The target is a GyrI-like domain-containing protein from Runella.

Target sequence: MNIKESKPYNALVFRVRTTLPELSNHVAHVAKNLYREAARLDLMVTGVIHWNYYGIDGQPDTKFLLEIALPIQEKEVVSSEFEWRRIAGFKCVSAVLDGPWEQLPKTYETLIRQLQAQGLHMTDECREMYINMDFETPENNITEVQVGVR

Starting minibinder sequence: MRRRREERERRRREILEEAEEKFRERMEEIMSSPDYDPDDIDALIGAYAEVPWPAYYRLKKIEEEEQ

A model of the two together, with the target as the first chain:
């Protein structure tokens, strides 16, 4: 388990307040549109898509902030579709899932057990980095999950 | 003490097995929809977020019981 302060980065972002059951209603085509907008603005993409969760607790009626972020070069931009933001670092523990997303619950369980063994407490902030996505061969997926700690 | 530890491990396994089953059911539902677009990565990621977060919260509650 790696305790770290994640690094800040610049991004084009989409943000929405939602509940878990409503989440799918808000996110159709967001990544594709983020890449399209970066290309339209002639921006260098500097990293992978992040899904950042603020205020999440797993309950179906909790509204949390979802932020879908495409890292870009440091350049001031104006977009009518998306915001430009500098995403702050945060203190977290992380794990890399090498394999299908069906294993995400196991990945989180491993992190929870590890942070507890070190006397850490989870915050309500989490981030997921989608490093490789292969929908024909999910065994090739690579996903980093980061859980905020205090 | 051994009995309480074994009960917690059984509860964890049950949560994980249930989450895995729910993932499969949700993915089948999405992939069988007439609106399914295999290139829409956000719809697929959203489906994963809907399923593991309830499991994650339940696992968190088990950890809190150990304190």
């Amino acid at each position: 388990m790696n305790i770290k302060e994640s690094k800040p980065y610049n991004a084009l972002v989409f943000r929405v307040r939602t509940t878990l059951p409503e989440l799918s209603n808000h996110v159709a085509h967001v990544a594709k549109n983020l890449y399209r907008e970066a290309a339209r603005l002639d921006l260098m993409v500097t990293g992978v898509i992040h899904w950042n969760y603020y205020g999440i607790d797993g309950q179906p009626d909790t509204k949390f902030l979802l932020e879908i972020a495409l890292p870009i070069q440091e350049k001031e931009v104006v977009s009518s579709e998306f915001e430009w933001r500098r995403i702050a670092g945060f203190k977290c523990v992380s794990a890399v899932l090498d394999g299908p997303w069906e294993q995400l619950p196991k990945t989180y369980e491993t992190l929870i057990r590890q942070l507890q063994a070190q006397g850490l407490h989870m915050t309500d902030e989490c981030r997921e980095m989608y490093i490789n996505m292969d929908f024909e061969t999910p065994e090739n997926n690579i996903t980093e999950v980061q859980v905020g700690v205090r | 003490m051994r009995r309480r530890r074994e009960e917690r491990e059984r509860r964890r396994r049950e949560i994980l097995e249930e989450a895995e089953e729910k993932f499969r059911e949700r993915m089948e539902e999405i992939m069988s929809s007439p609106d399914y677009d295999p290139d829409d990565i956000d719809a697929l990621i959203g489906a994963y977020a809907e399923v593991p977060w309830p499991a994650y919260y339940r696992l968190k509650k088990i950890e809190e019981e150990e304190q």

All structures and changes in binding described here are computed predictions, and none comes from an experiment.

Trial 1 makes the binder mutation D42Y, in helix 2, and ranks about level with the starting design. Neither version is placed on the target with confidence, so there are no contacts to interpret. The starting design remains the parent sequence, the best so far, on which the next trial is built.

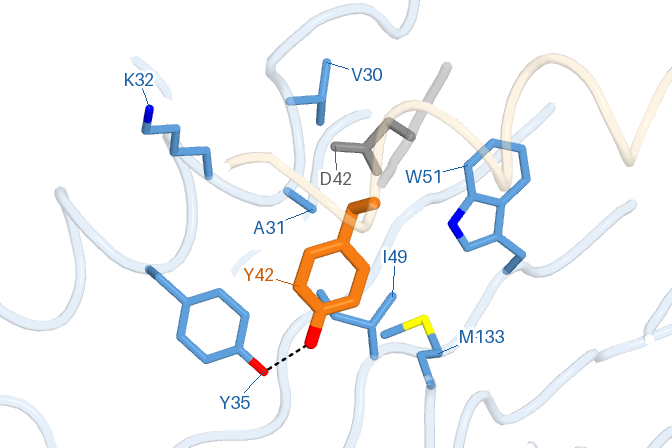
D42Y with the old side chain in gray, the new one in orange, and target residues including V30, A31 and W51 in blue. Only one of the repeated predictions is pictured each time, with dashes for its possible hydrogen bonds; the text goes by what most predictions agree on, which may be fewer bonds.

Trial 2, D40E+I45V, ranks lower than the parent sequence and is dropped. It lengthens an acid in the binder's loop and trims a hydrophobic side chain in helix 2, but without a reliable pose the loss has no structural explanation.

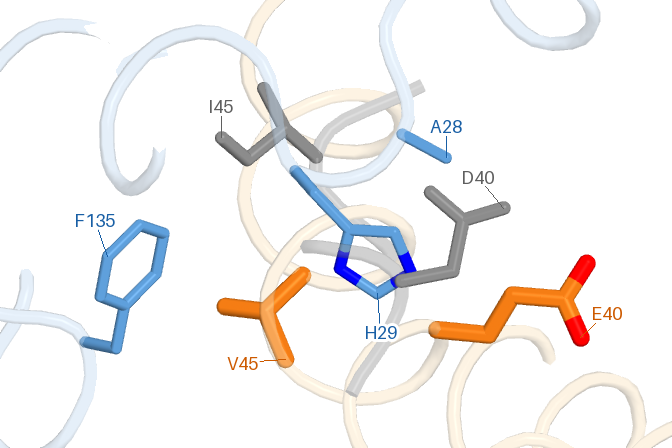
D40E+I45V near target A28, H29 and F135, with the old binder superimposed on the new pose.

In trial 3, E28R leaves the ranking essentially unchanged. Reversing this charge on helix 1 does not settle the binder's placement, and the mutation is not kept.

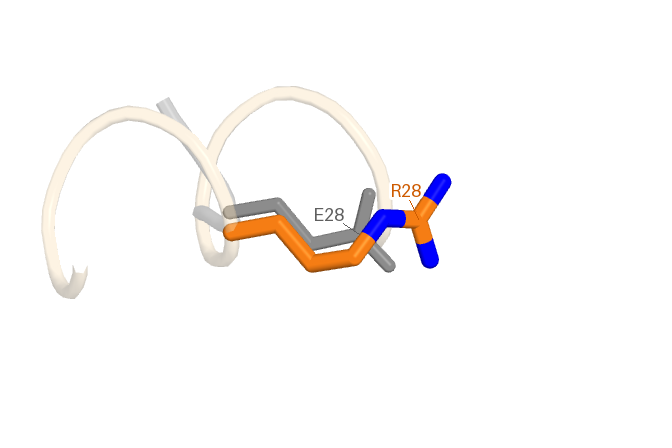
E28R, with no target residue close enough to draw.

Trial 4, D40N+L59E, is predicted to bind more weakly. The loop loses a charge and helix 2 trades a leucine for an acid, but the docking is too uncertain to say which matters. Both are discarded.

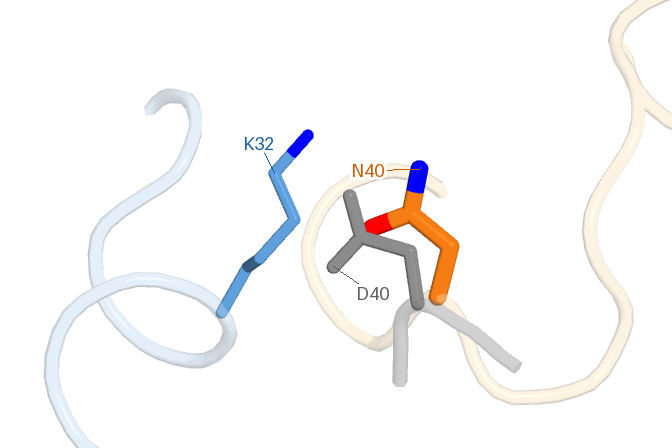
D40N near target K32, with the old binder laid over the new pose.

D40Y+A55E, in trial 5, is inferior by the score. An aromatic ring in the loop and another acid on helix 2 still give no trustworthy interface, and the parent sequence stands.

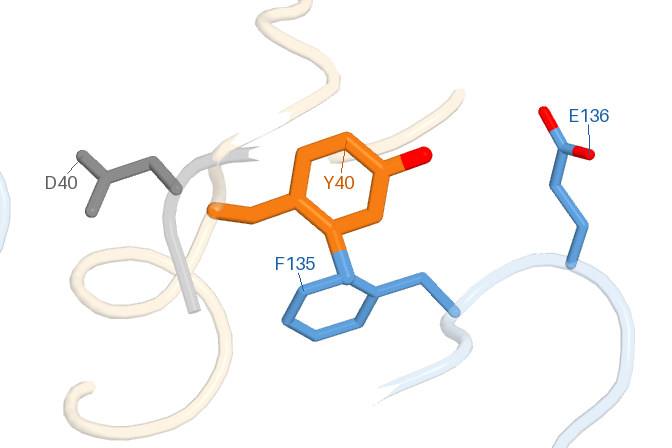
D40Y near target F135 and E136, with the old binder superimposed on the new pose.

Trial 6 combines R26L+G46Q and ranks about the same as the parent sequence. With one substitution in each helix, the binding mode stays unresolved, and neither is retained.

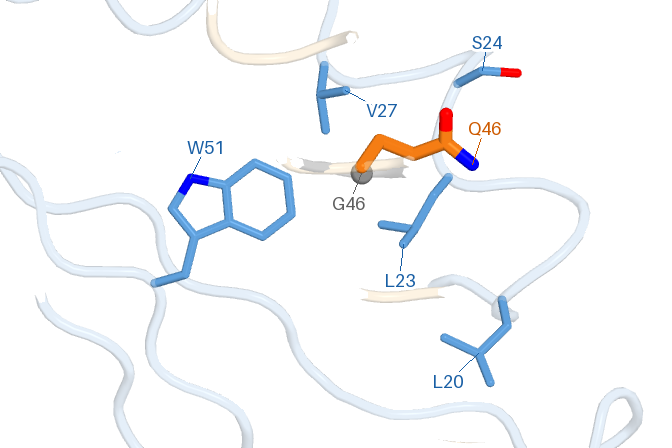
G46Q among target L20, L23, S24, V27 and W51.

Trial 7, G46V+Y56F+K60R, is predicted to bind more tightly and becomes the parent sequence. For the first time the binder has a confident placement, with all three new helix 2 residues touching the target. Binder V46 rests on target L23 and S24, F56 on target Y108 and I112, and R60 on target M122. Valine supplies a nonpolar surface that glycine lacks, and phenylalanine has no hydroxyl to accommodate among hydrophobic neighbors. Either could help, but the three contributions cannot be separated.

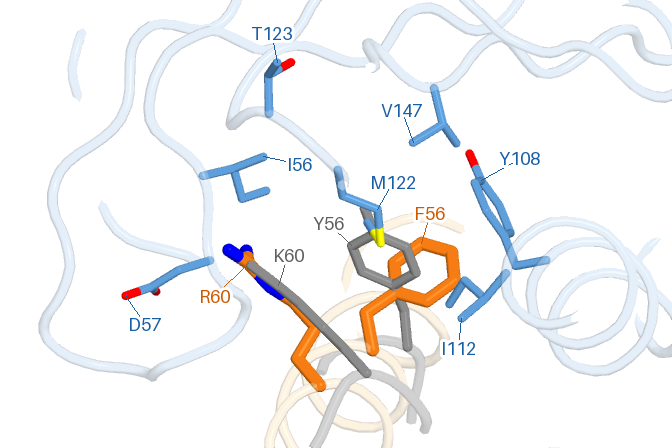
Y56F+K60R with target residues including Y108, I112 and M122.

In trial 8, D40L+L44I ranks lower and is set aside. In the parent sequence, binder D40 lies against target A28 and H29 and hydrogen-bonds to the H29 backbone, while binder L44 touches target F135. The mutant's placement becomes uncertain again. A leucine side chain cannot make that hydrogen bond, which may be the cause, though the altered branching at position 44 could also contribute.

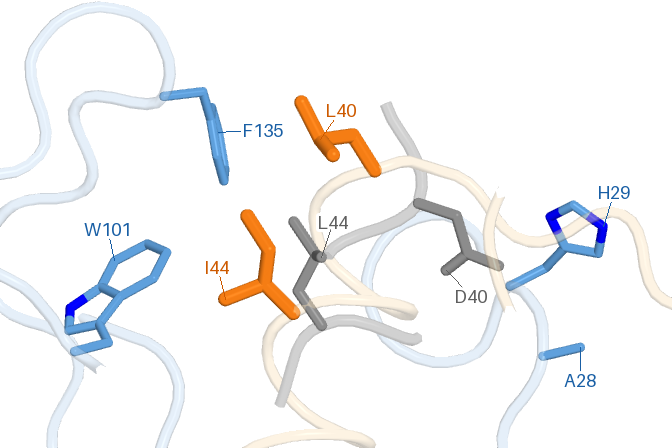
D40L+L44I beside target A28, H29, W101 and F135.

Trial 9, F23K, is predicted to bind far more weakly. Binder F23 reaches from helix 1 to target E102, and with lysine there the complex has no dependable pose. One might expect lysine to pair with that glutamate, but the result suggests that the ring's nonpolar bulk matters more, whether against the target or within the binder. F23 stays.

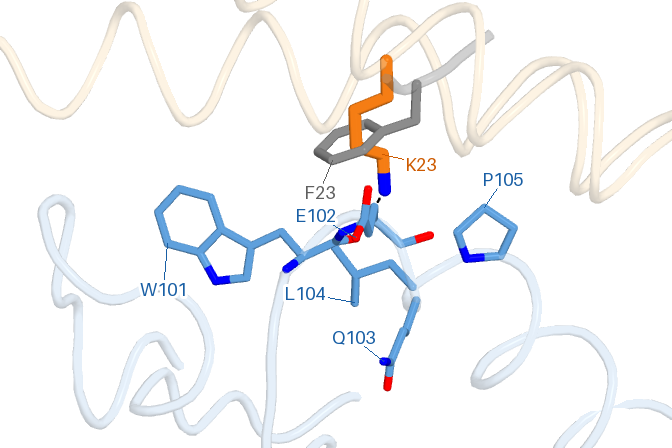
F23K beside the target stretch from W101 to P105.

With E20V+E63A, trial 10 is superior by the score, and both mutations are carried forward. Binder E20 only grazes target E102 and K106, whereas V20 sits against E102. Binder A63 keeps the contact with target Q116 and adds a hydrogen bond to it through its own backbone. Elsewhere, binder D37, P52 and W53 pick up target H29, L104 and G58, respectively. Removing an acid near target E102 plausibly eases repulsion, although neither mutation is tested alone.

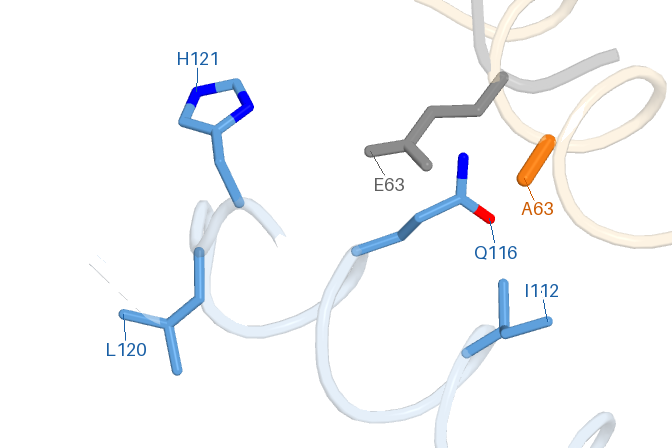
E63A near target I112, Q116, L120 and H121.

Trial 11, R12T+V46D+Y48V, ranks lower, leaving the parent sequence as it is. Binder T12 still touches target E109 but lacks arginine's salt bridge. Binder D46 gains a hydrogen bond to the backbone of target S24 while giving up L23. Binder V48 keeps target W101 and L104 but falls short of E128, Y130 and T143, which tyrosine reaches. The lost ion pair, a charge beside a hydrophobic patch and the smaller side chain are all possible costs.

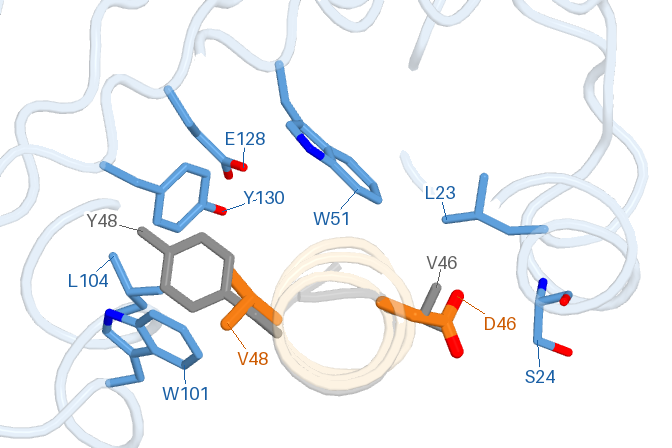
V46D+Y48V with target residues including L23, S24, W101 and L104.

V20A+L59F ranks higher in trial 12 and gives the next parent sequence. Binder A20 has no lasting target contact, but F59 spans target P105 and E109, where leucine reaches only E109. Binder V46 also gains target V27 and W51, and binder R12 gains target R113. Some contacts go, including the salt bridge from binder R24 to target E102. The broader ring lying along the target helix is a reasonable explanation, though the alanine may also help the binder settle.

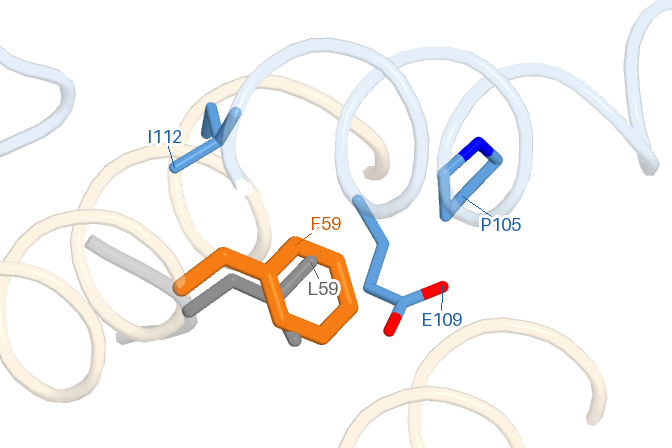
L59F against target P105, E109 and I112.

Trial 13, P52V, is predicted to bind far more tightly and is adopted. Both residues touch the same target side chains, L104, P105 and Y108, so the explanation probably lies in the backbone. Proline lacks the amide hydrogen needed for regular helical bonding, and valine restores it in the middle of helix 2 while staying nonpolar. Consistent with a better-seated binder, its F23, W53 and P54 gain target P105, Y108 and L20, respectively, although its Y48 loses target L104.

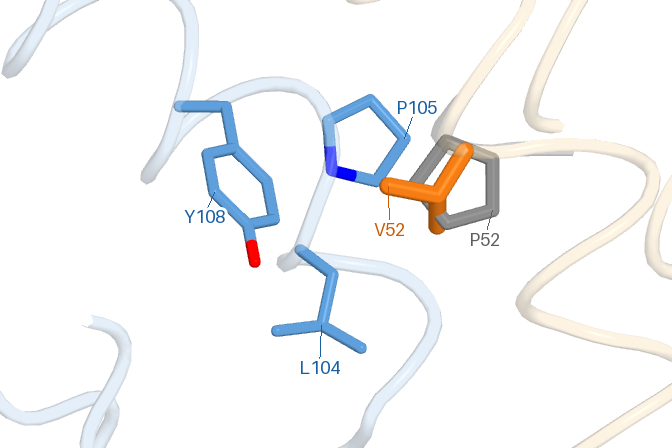
P52V against target L104, P105 and Y108.

Trial 14, R26Y+D40L+D42N, is far inferior by the score and is rejected. Binder position 26 loses only a glancing contact with target S24, while L40 loses target A28 and H29 along with the backbone hydrogen bond. In the parent sequence, binder D42 nestles against target V27, V30 and W51 and hydrogen-bonds to the backbone of H29, V30 and A31. N42 instead touches only V27 and bonds to its backbone. A carboxylate is well suited to a run of backbone amides, so removing both aspartates probably loosens the hold on this target loop.

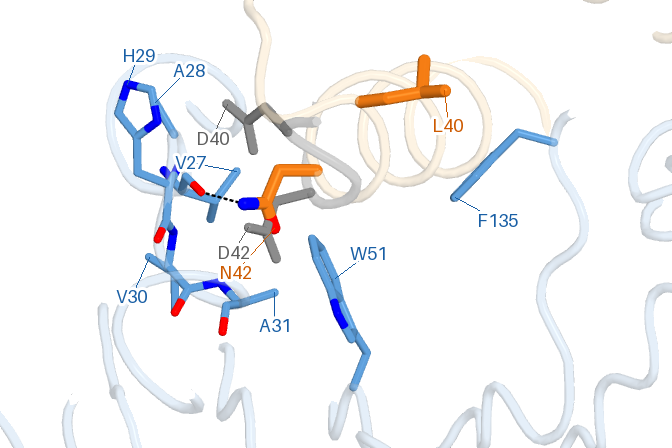
D40L+D42N beside target V27 through A31, W51 and F135.

In trial 15, A49L+A63P ranks far lower, and neither mutation survives. Binder A49 just brushes target L20, L23 and Y53, whereas leucine presses on target W51 and Y53. Proline at binder position 63 loses light contacts with target I112 and Q116, and binder R12 separates from target E109 and R113, breaking its salt bridge to E109. The leucine may wedge the surfaces apart, the proline may distort the end of helix 2, or both.

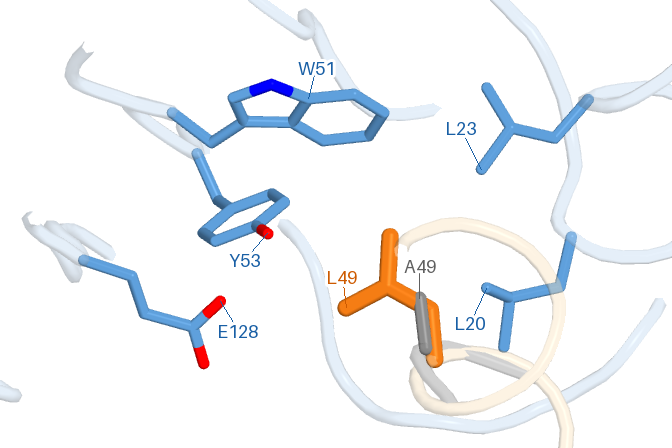
A49L among target L20, L23, W51, Y53 and E128.

Trial 16, D42I, is predicted to bind more weakly, so the aspartate stays. Isoleucine touches only target V27 and loses the hydrogen bonds to the target backbone. A new salt bridge from binder D37 to target K32 and a hydrogen bond from binder D40 to target H29 apparently do not compensate. This single mutation supports a role for the D42 carboxylate. D42Y presumably makes little difference in trial 1 because that binder has no settled pose to lose.

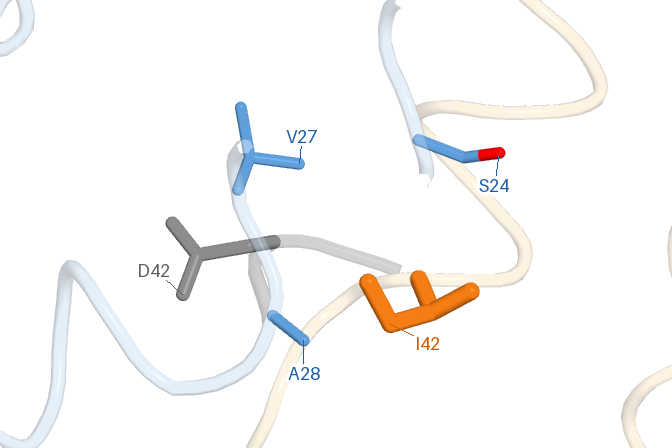
D42I near target S24, V27 and A28, with the old binder laid over the new pose.

S32A, in trial 17, makes no appreciable difference to the ranking. Neither side chain at this helix 1 position holds a contact with the target, and the parent sequence keeps its serine.

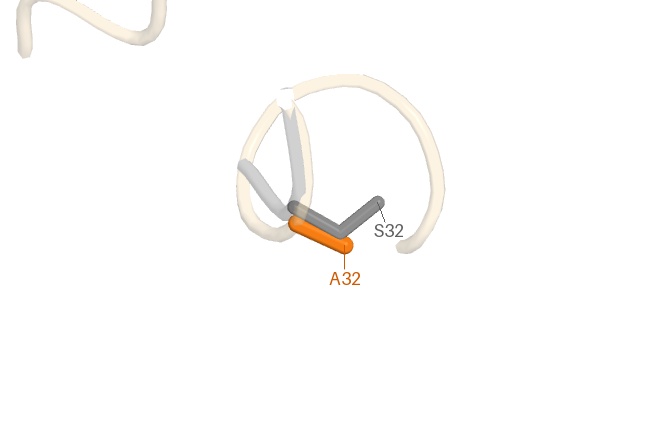
S32A, with no target residue near enough to show.

Trial 18, Y48L, is superior by the score and becomes the parent sequence. Binder Y48 contacts target W101 and E102, with a hydrogen bond to E102, whereas leucine lies against W101 and L104. Binder F23 shifts from target P105 to W101, R24 regains its salt bridge to target E102, and D39 meets target K32, while F56 loses target V147. An aliphatic side chain seems to suit this nonpolar patch. Valine reaches the same pair in trial 11, but its effect there is mixed with two other mutations.

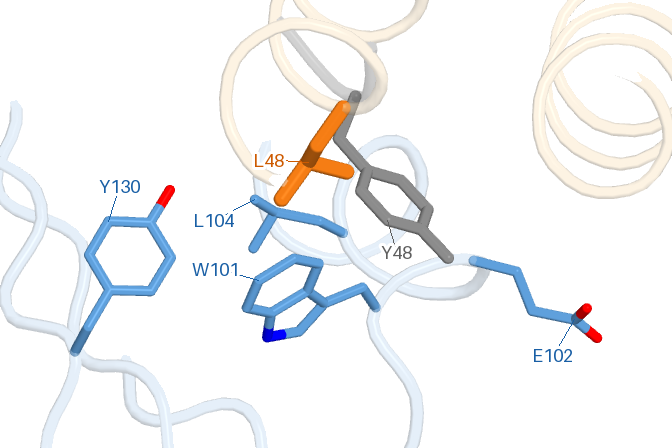
Y48L beside target W101, E102, L104 and Y130.

Trial 19, I41V, ranks on a par with the parent sequence and is not taken up. Binder I41 touches target A31, M133 and F135, while valine keeps only F135, suggesting that the extra reach contributes little.

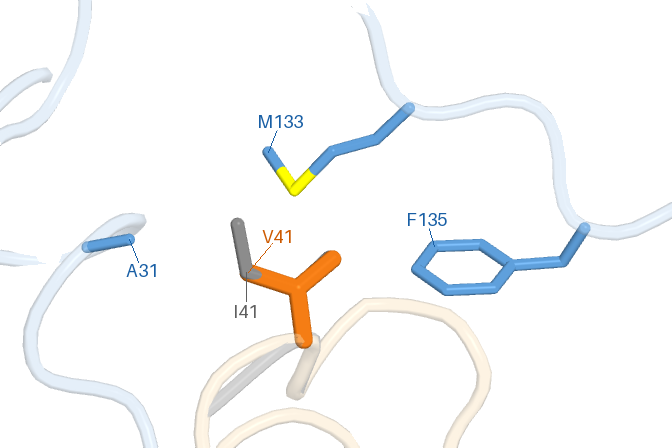
I41V near target A31, M133 and F135.

The best design overall comes from trial 18. It carries E20A+G46V+Y48L+P52V+Y56F+L59F+K60R+E63A, ranks far higher than the start and has a confidently predicted interface.

Final sequence: MRRRREERERRRREILEEAAEKFRERMEEIMSSPDYDPDDIDALIVALAEVVWPAFYRFRKIAEEEQ

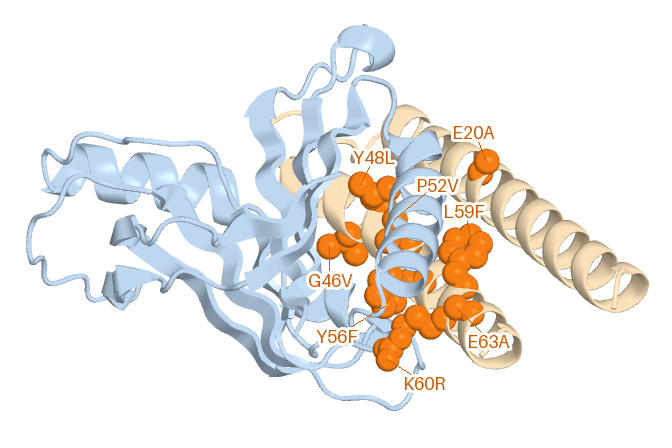
The final complex, with the target in pale blue, the binder in pale orange and side chains that differ from the start as orange spheres.

For this target, the predictions favor a largely nonpolar face along binder helix 2. V46 covers target L23, V27 and W51, L48 meets target W101 and L104, and V52 sits on target L104, P105 and Y108. Single mutations support leucine over tyrosine at 48 and, most strongly, valine over proline at 52. Aromatic rings extend the face, with F56 on target Y108 and I112 and F59 on target P105 and E109, though each arrives with other mutations. Binder W53, never varied, lies among target L20, Y53 and Y108.

Around that face, the predictions favor aspartate at binder position 42, and probably at 40, to hydrogen-bond with the target backbone from H29 to A31. Helix 1 contributes the F23 ring against target W101 and E102, and salt bridges from R12 and R24 to target E109 and E102. The clearest changes to avoid are lysine at 23 and loss of the carboxylate at 42. On the less certain evidence of combined mutations, the predictions also disfavor an acid at 46, added bulk at 49 and proline at 63.